Student: What surface does this nanobody cover on its target, RNA polymerase subunit sigma-70 from Hungatella?

The target sequence, possibly a single domain, is: MNKNMLNDYVDACELLRETEEDIQKARRLRKSVISDLVKEPLQNLENLDTKEKILEERKAGAVRTMIEVEAWMNKIPSRMQRIVRYKIFKEMTWREVAVRIGRNATAESVKKEFQRFMDSN

The starting nanobody is: EVQLVESGGGVVQPGGSLRLSCAASGFTISNYLMYWYRQAAGIERELIASIYSATATAYVDSVKGRFTISRDNSENTMYLQMNSLRAEDTGLYYCAARDIRGGPLWADAYWGQGTLVTVSS

In silico complex, binder last:
Amino acid sequence: MNKNMLNDYVDACELLRETEEDIQKARRLRKSVISDLVKEPLQNLENLDTKEKILEERKAGAVRTMIEVEAWMNKIPSRMQRIVRYKIFKEMTWREVAVRIGRNATAESVKKEFQRFMDSN
Amino acid sequence: EVQLVESGGGVVQPGGSLRLSCAASGFTISNYLMYWYRQAAGIERELIASIYSATATAYVDSVKGRFTISRDNSENTMYLQMNSLRAEDTGLYYCAARDIRGGPLWADAYWGQGTLVTVSS
């Protein structure tokens, strides 16, 4: 696991959220078209169905990235899990991470601890 | 309000099979990443399988090829088919659910109470 994959996790979560919103919009539009007396061409309904399939595959891809990183997170020491959560997932500064970790941690000490861990994995 | 209820645990001989169910109430599982964990006596709870869709699943090595995770969104239920059971599979099995729209925080997952699986001669 490297630092790029942790950033990929954050991006995957954002993409997933955005894609889910787009899927719900497409579903609402399809439902509205079907229920209205204004007829849409069959091609427009087929285009919506195709767009929804593409969006579902994008969503599944993002979730596969999330699952892989989450499996790794569950195997690393609890202290490092907290550091990754605060720094990478919650986007805190190293100072904020040190405050949350406590026990005389400093911004520099937690940053070095993180770097050493990621370099050895 | 929100509940996850596991069922299907029991006593089985080595080489046998069981099918676990995780029925959700108070929410719909369609936007949730679902998990199975197990906990043997004296050991930390471990993730064994994850599912979002038929194409977004993951397993730990110790259960690959023997266990199959699945879900039925119309029944609001997740399943774990466990084949070729071994004594090492004995433990309390938990389901968990995390809303994928809520970002990268599995600490906010819903948890079930667990169902006991005992594999003994």

Tutor: It covers a mostly helical face, where hydrophobic side chains such as the target's L16, V63 and I67 lie among charged ones such as K59, R64 and E70. Numbering runs sequentially along each chain, not by an antibody scheme. All structures and binding outcomes here are computed, not measured. Each variant is compared with the incumbent, the best design so far.

Student: What does Y52L do in the binder's CDR2?

Tutor: Predicted binding is about the same, so the starting design stays. Y52 hydrogen bonds to the target's K59 and rests against K59 and V63. Leucine cannot make that bond and lies against target L16 and K59. The pose shifts, trading some contacts for others, which may explain the even result.

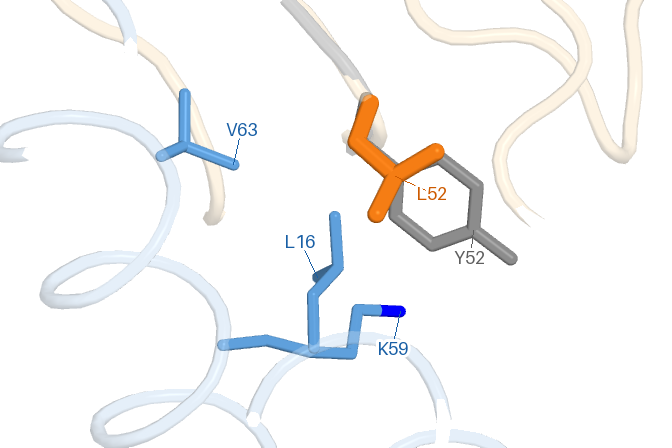
Y52L is shown near target L16, K59 and V63, with the old binder laid onto the new pose, the old side chain gray, the new one orange and target residues blue. In every panel, a dashed line is a polar contact in that particular model; the text counts only contacts that most of the models share.

Student: And R98N with I100V, both in CDR3?

Tutor: The pair is predicted to destabilize the complex. In the incumbent, R98 forms a salt bridge with the target's E70, and I100 touches its L16. The variant cannot be placed reliably, so its contacts are unknown. Losing the charge is a plausible cause, but the two swaps are not separated.

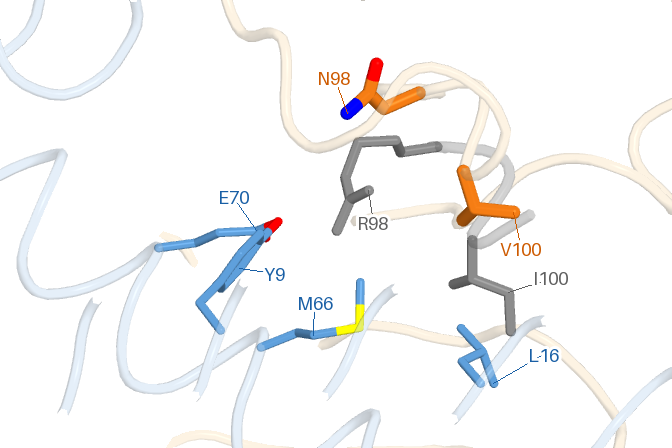
R98N and I100V are shown with target Y9, L16, M66 and E70.

Student: What about A58G in CDR2?

Tutor: Predicted affinity rises, and this variant becomes the incumbent. The alanine methyl sits against the target's I67, whereas glycine only grazes it. The contacts do not explain the gain, though extra room or backbone freedom might help.

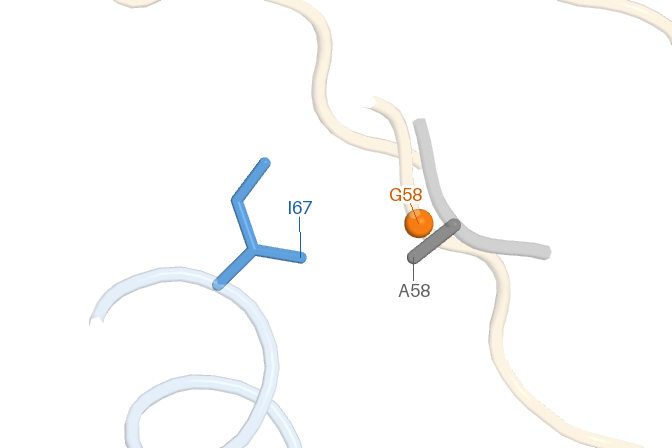
A58G is shown beside target I67.

Student: With G58 in place, how does W106E in CDR3 fare?

Tutor: The modelled interface holds level, and the swap is not kept. Tryptophan lies against the target's M73 and F89, while glutamate just brushes R85. Elsewhere, the binder's framework gains a contact with target A71 and loses a hydrogen bond to S78. The large ring apparently adds little overall.

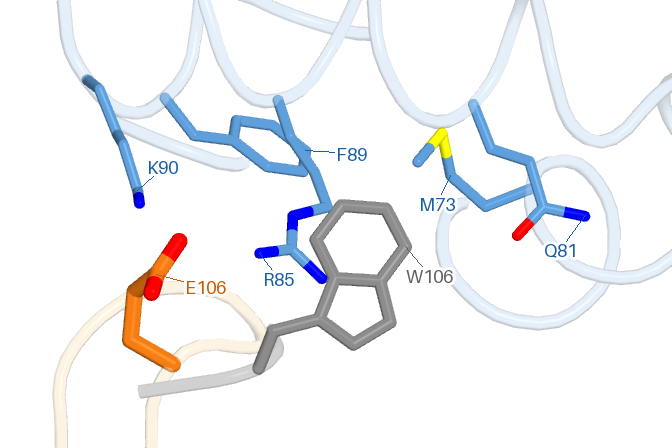
W106E is shown with target M73, Q81, R85, F89 and K90.

Student: What happens with G103E and W106K together in CDR3?

Tutor: They are predicted to stabilize the complex, and both join G58 in the incumbent. G103 skims the target's R17, and E103 finds no lasting partner. K106 gives up tryptophan's contacts with target M73 and F89 for a backbone hydrogen bond to K90, plus packing and a salt bridge with E91. The binder's R98 also gains a hydrogen bond to target Y9. The new charge pair is an appealing explanation, although this comparison cannot divide the credit.

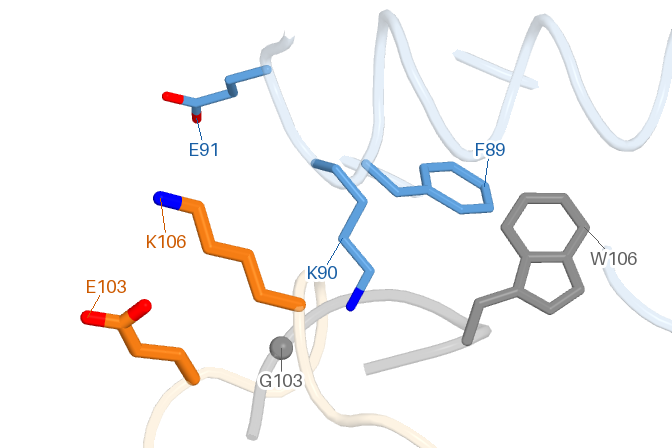
W106K and G103E are shown with target F89, K90 and E91, the old binder laid onto the new pose.

Student: Does G102W, in the same loop, change anything?

Tutor: Predicted affinity hardly moves, so G102 stays. Glycine has only a glancing contact with the target's R17, while tryptophan spreads over E20, E21 and Q24. These polar residues may offer a hydrophobic ring little reward for covering them.

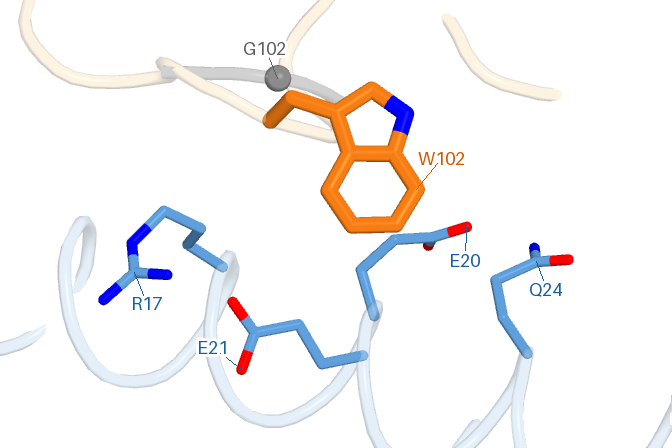
G102W is shown with target R17, E20, E21 and Q24.

Student: How about T55S in CDR2?

Tutor: There is no clear predicted gain or loss, and T55 is retained. Both residues hydrogen bond to the target's R64 in the same ways, including a backbone bond. Serine keeps the hydroxyl, so threonine's extra methyl seems dispensable.

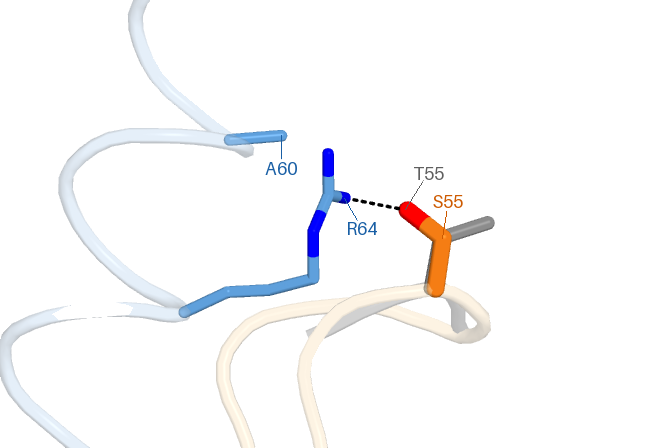
T55S is shown beside target A60 and R64.

Student: Suppose Y52F in CDR2 is combined with R98N in CDR3?

Tutor: Predicted binding is much weaker. The incumbent's Y52 hydrogen bonds to target K59 and touches V63, while its R98 bonds to target Y9 and pairs with E70. No trustworthy pose emerges for the variant. Phenylalanine lacks the hydroxyl and asparagine lacks the charge, so either swap could contribute.

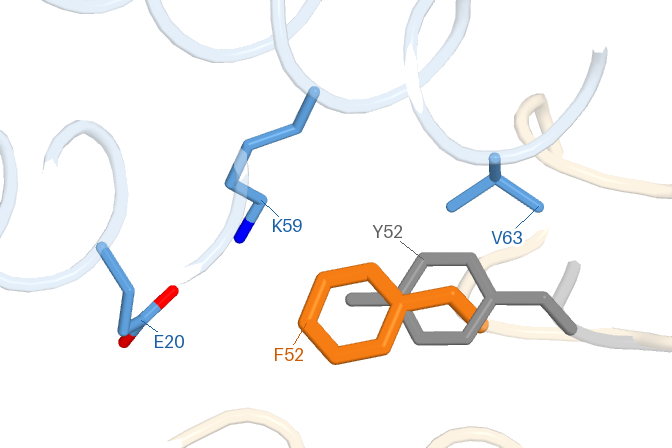
Y52F is shown with target E20, K59 and V63.

Student: What does A56S do in CDR2?

Tutor: The modelled interface deteriorates sharply. Alanine sits lightly against the target's A60, V63, R64 and I67. Serine presses on V63, the pose shifts, and the binder's neighboring T55 loses a hydrogen bond to target R64. This largely nonpolar spot may tolerate little added bulk or polarity.

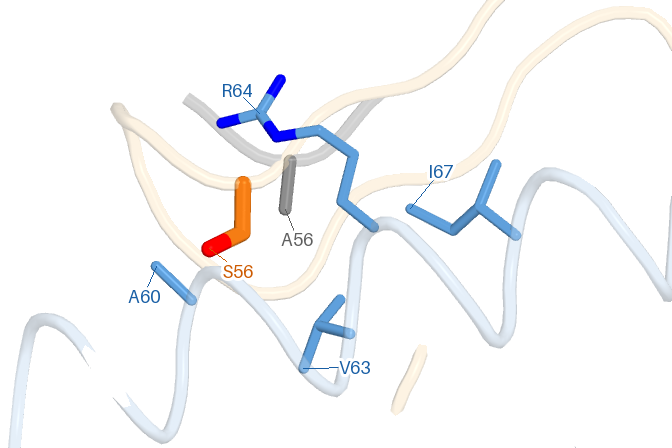
A56S is shown among target A60, V63, R64 and I67.

Student: And K106M in CDR3?

Tutor: That brings a predicted loss. Lysine's links to the target's K90 and E91 disappear, and methionine settles on no partner. The pose shifts, and a new salt bridge from binder E103 to target K90 does not make up the difference. Methionine is similarly long but neutral, which suggests that lysine's charge matters.

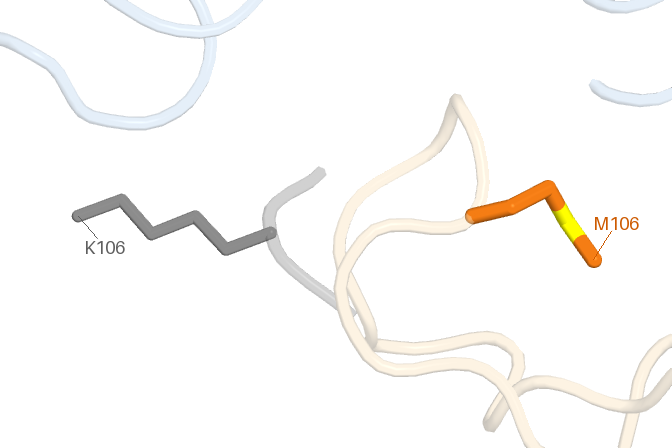
K106M is shown with the old binder laid onto the new pose and no target residue close enough to draw.

Student: What comes of pairing R98N with I100D in CDR3?

Tutor: Predicted affinity falls steeply. In the incumbent, R98 engages the target's Y9 and E70, and I100 nestles against L16 and V63. The variant's placement is too uncertain to read contacts from. Chemically, it removes a partner for an acidic residue and puts a charge where hydrophobic packing was, and both could be costly.

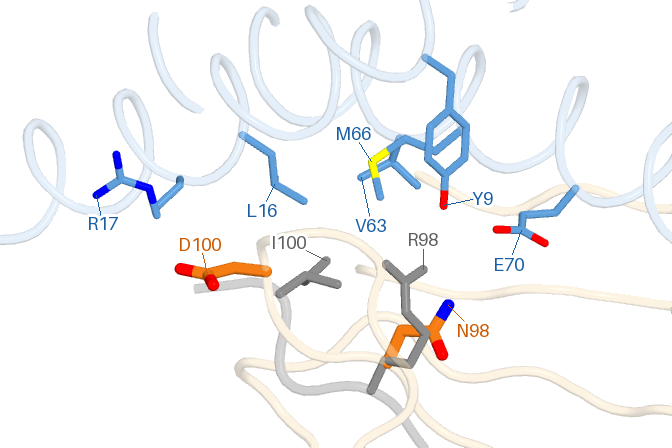
I100D and R98N are shown with target Y9, L16, R17, V63, M66 and E70.

Student: How does Y52R fare in CDR2?

Tutor: It is predicted to destabilize the complex severely. Tyrosine contacts the target's K59 and V63, but arginine yields no dependable pose. Since leucine is tolerated here in the starting design, losing the ring is probably not the whole problem. A positive charge near target K59 may be unwelcome.

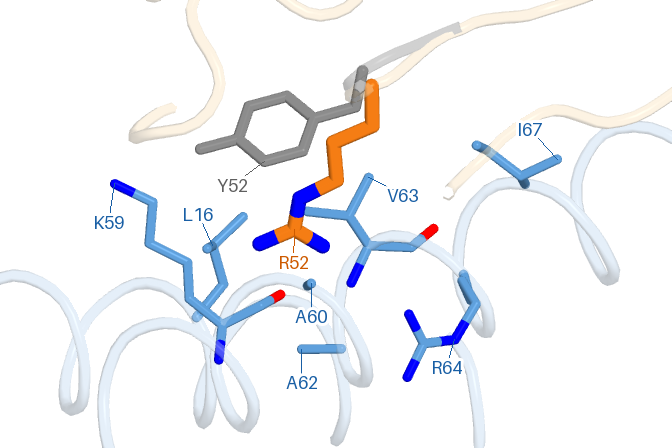
Y52R is shown near target L16, K59, V63 and R64, the variant laid onto the earlier design's pose.

Student: What about R98L together with K106R in CDR3?

Tutor: The predicted loss is large. The incumbent's R98 and K106 form salt bridges with target E70 and E91 respectively, and the variant has no reliable docked arrangement. Leucine cannot pair with a charge, whereas arginine could in principle. That casts suspicion on R98L, but K106R is not assessed alone.

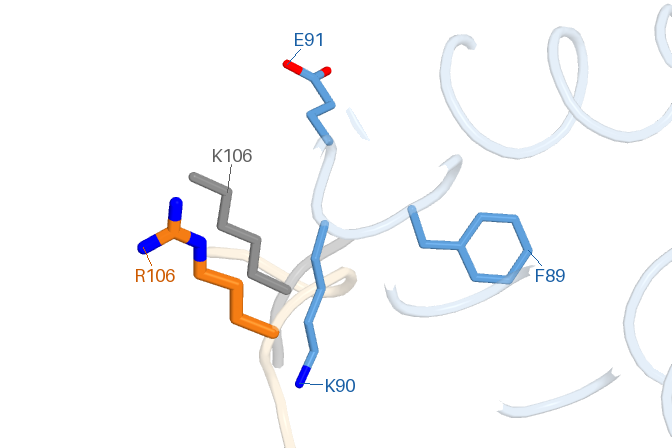
K106R is shown with target F89, K90 and E91.

Student: And A56V in CDR2 with I100Y in CDR3?

Tutor: Predicted binding is far weaker. Valine presses against the target's A60, V63 and R64, which alanine only brushes. Tyrosine keeps isoleucine's contact with target L16 but exchanges V63 for M66. Meanwhile, binder T55 loses its hydrogen bonds to target R64, and binder R98 loses its bond to Y9 and sits near the target's like-charged R85. Added bulk at either position may disturb these neighbors.

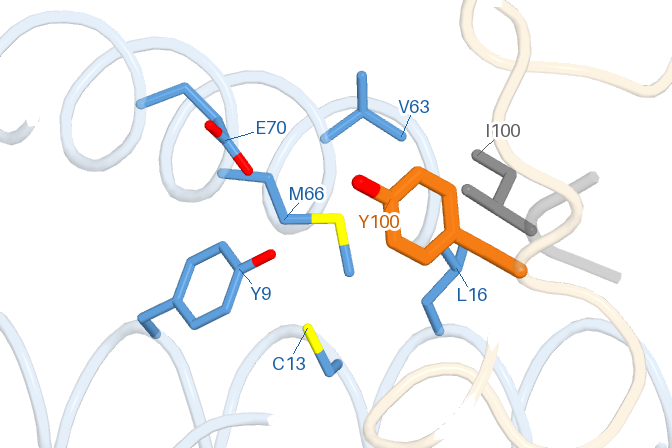
I100Y is shown with target Y9, C13, L16, V63, M66 and E70.

Student: What follows from Y35I in CDR1 plus R98K in CDR3?

Tutor: The modelled interface deteriorates greatly. Y35 lies against the target's E70 and hydrogen bonds to it, while isoleucine makes no consistent contact. Lysine keeps the charge at 98 but scarcely reaches target Y9 and E70, both of which arginine engages. Reach and bonding geometry seem to matter around E70, though neither swap can be blamed alone.

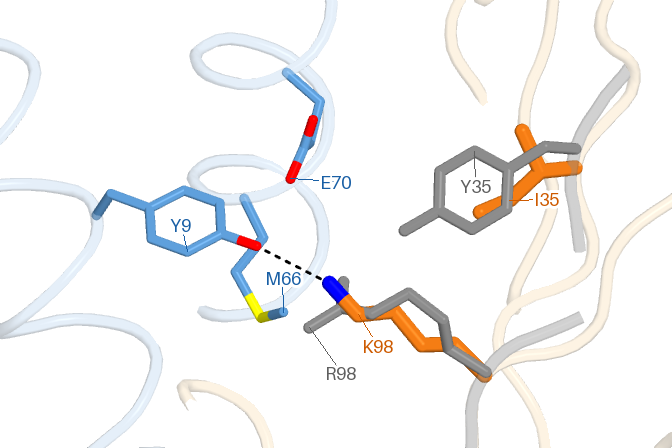
R98K and Y35I are shown with target Y9, M66 and E70.

Student: What does K106F do in CDR3?

Tutor: Predicted affinity falls a long way. Phenylalanine gives up lysine's interactions with the target's K90 and E91 and merely grazes E70 and N74. The pose shifts, and binder Y35 and L47 lose their packing against target E70. As with methionine, a hydrophobic side chain appears unable to replace the salt bridge.

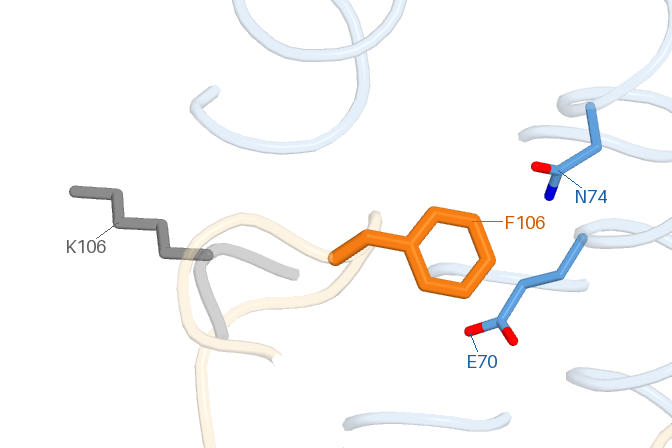
K106F is shown near target E70 and N74, the old binder laid onto the new pose.

Student: Which design comes out best overall?

Tutor: It is the incumbent carrying A58G, G103E and W106K. Its predicted binding is much stronger than the starting design's, and its interface is modelled with confidence.

Its sequence is: EVQLVESGGGVVQPGGSLRLSCAASGFTISNYLMYWYRQAAGIERELIASIYSATATGYVDSVKGRFTISRDNSENTMYLQMNSLRAEDTGLYYCAARDIRGEPLKADAYWGQGTLVTVSS

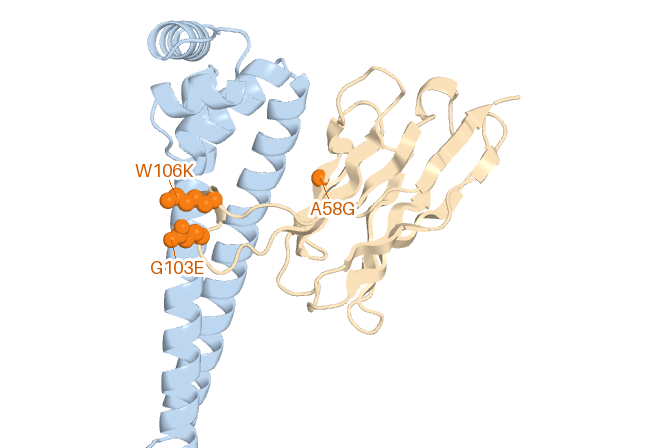
The whole final complex is shown with the target pale blue, the binder pale orange and the side chains that differ from the start as orange spheres.

Student: So what does this target want from a binder?

Tutor: The predictions favor matched polar partners around a hydrophobic patch. The target's E70 takes a hydrogen bond from binder Y35 and a salt bridge from R98. Every variant replacing R98 shows a predicted loss, although each carries another swap too. At the target's K90 and E91, the favored design offers D108 and K106 as opposite charges. The binder's L33 and I100 cover the patch formed by target L16, V63 and I67, while its P104 and L105 gather around target C13. Of these packing positions, only 100 is varied, and never alone.

In CDR2, the predictions favor glycine at 58, alanine at 56, and either threonine or serine at 55 to bond with target R64. Position 52 accepts tyrosine or, in the starting design, leucine. Tryptophan at 102 adds contact without a predicted benefit. The predictions argue against arginine at 52, even the modest step to serine at 56, and methionine or phenylalanine in place of lysine at 106.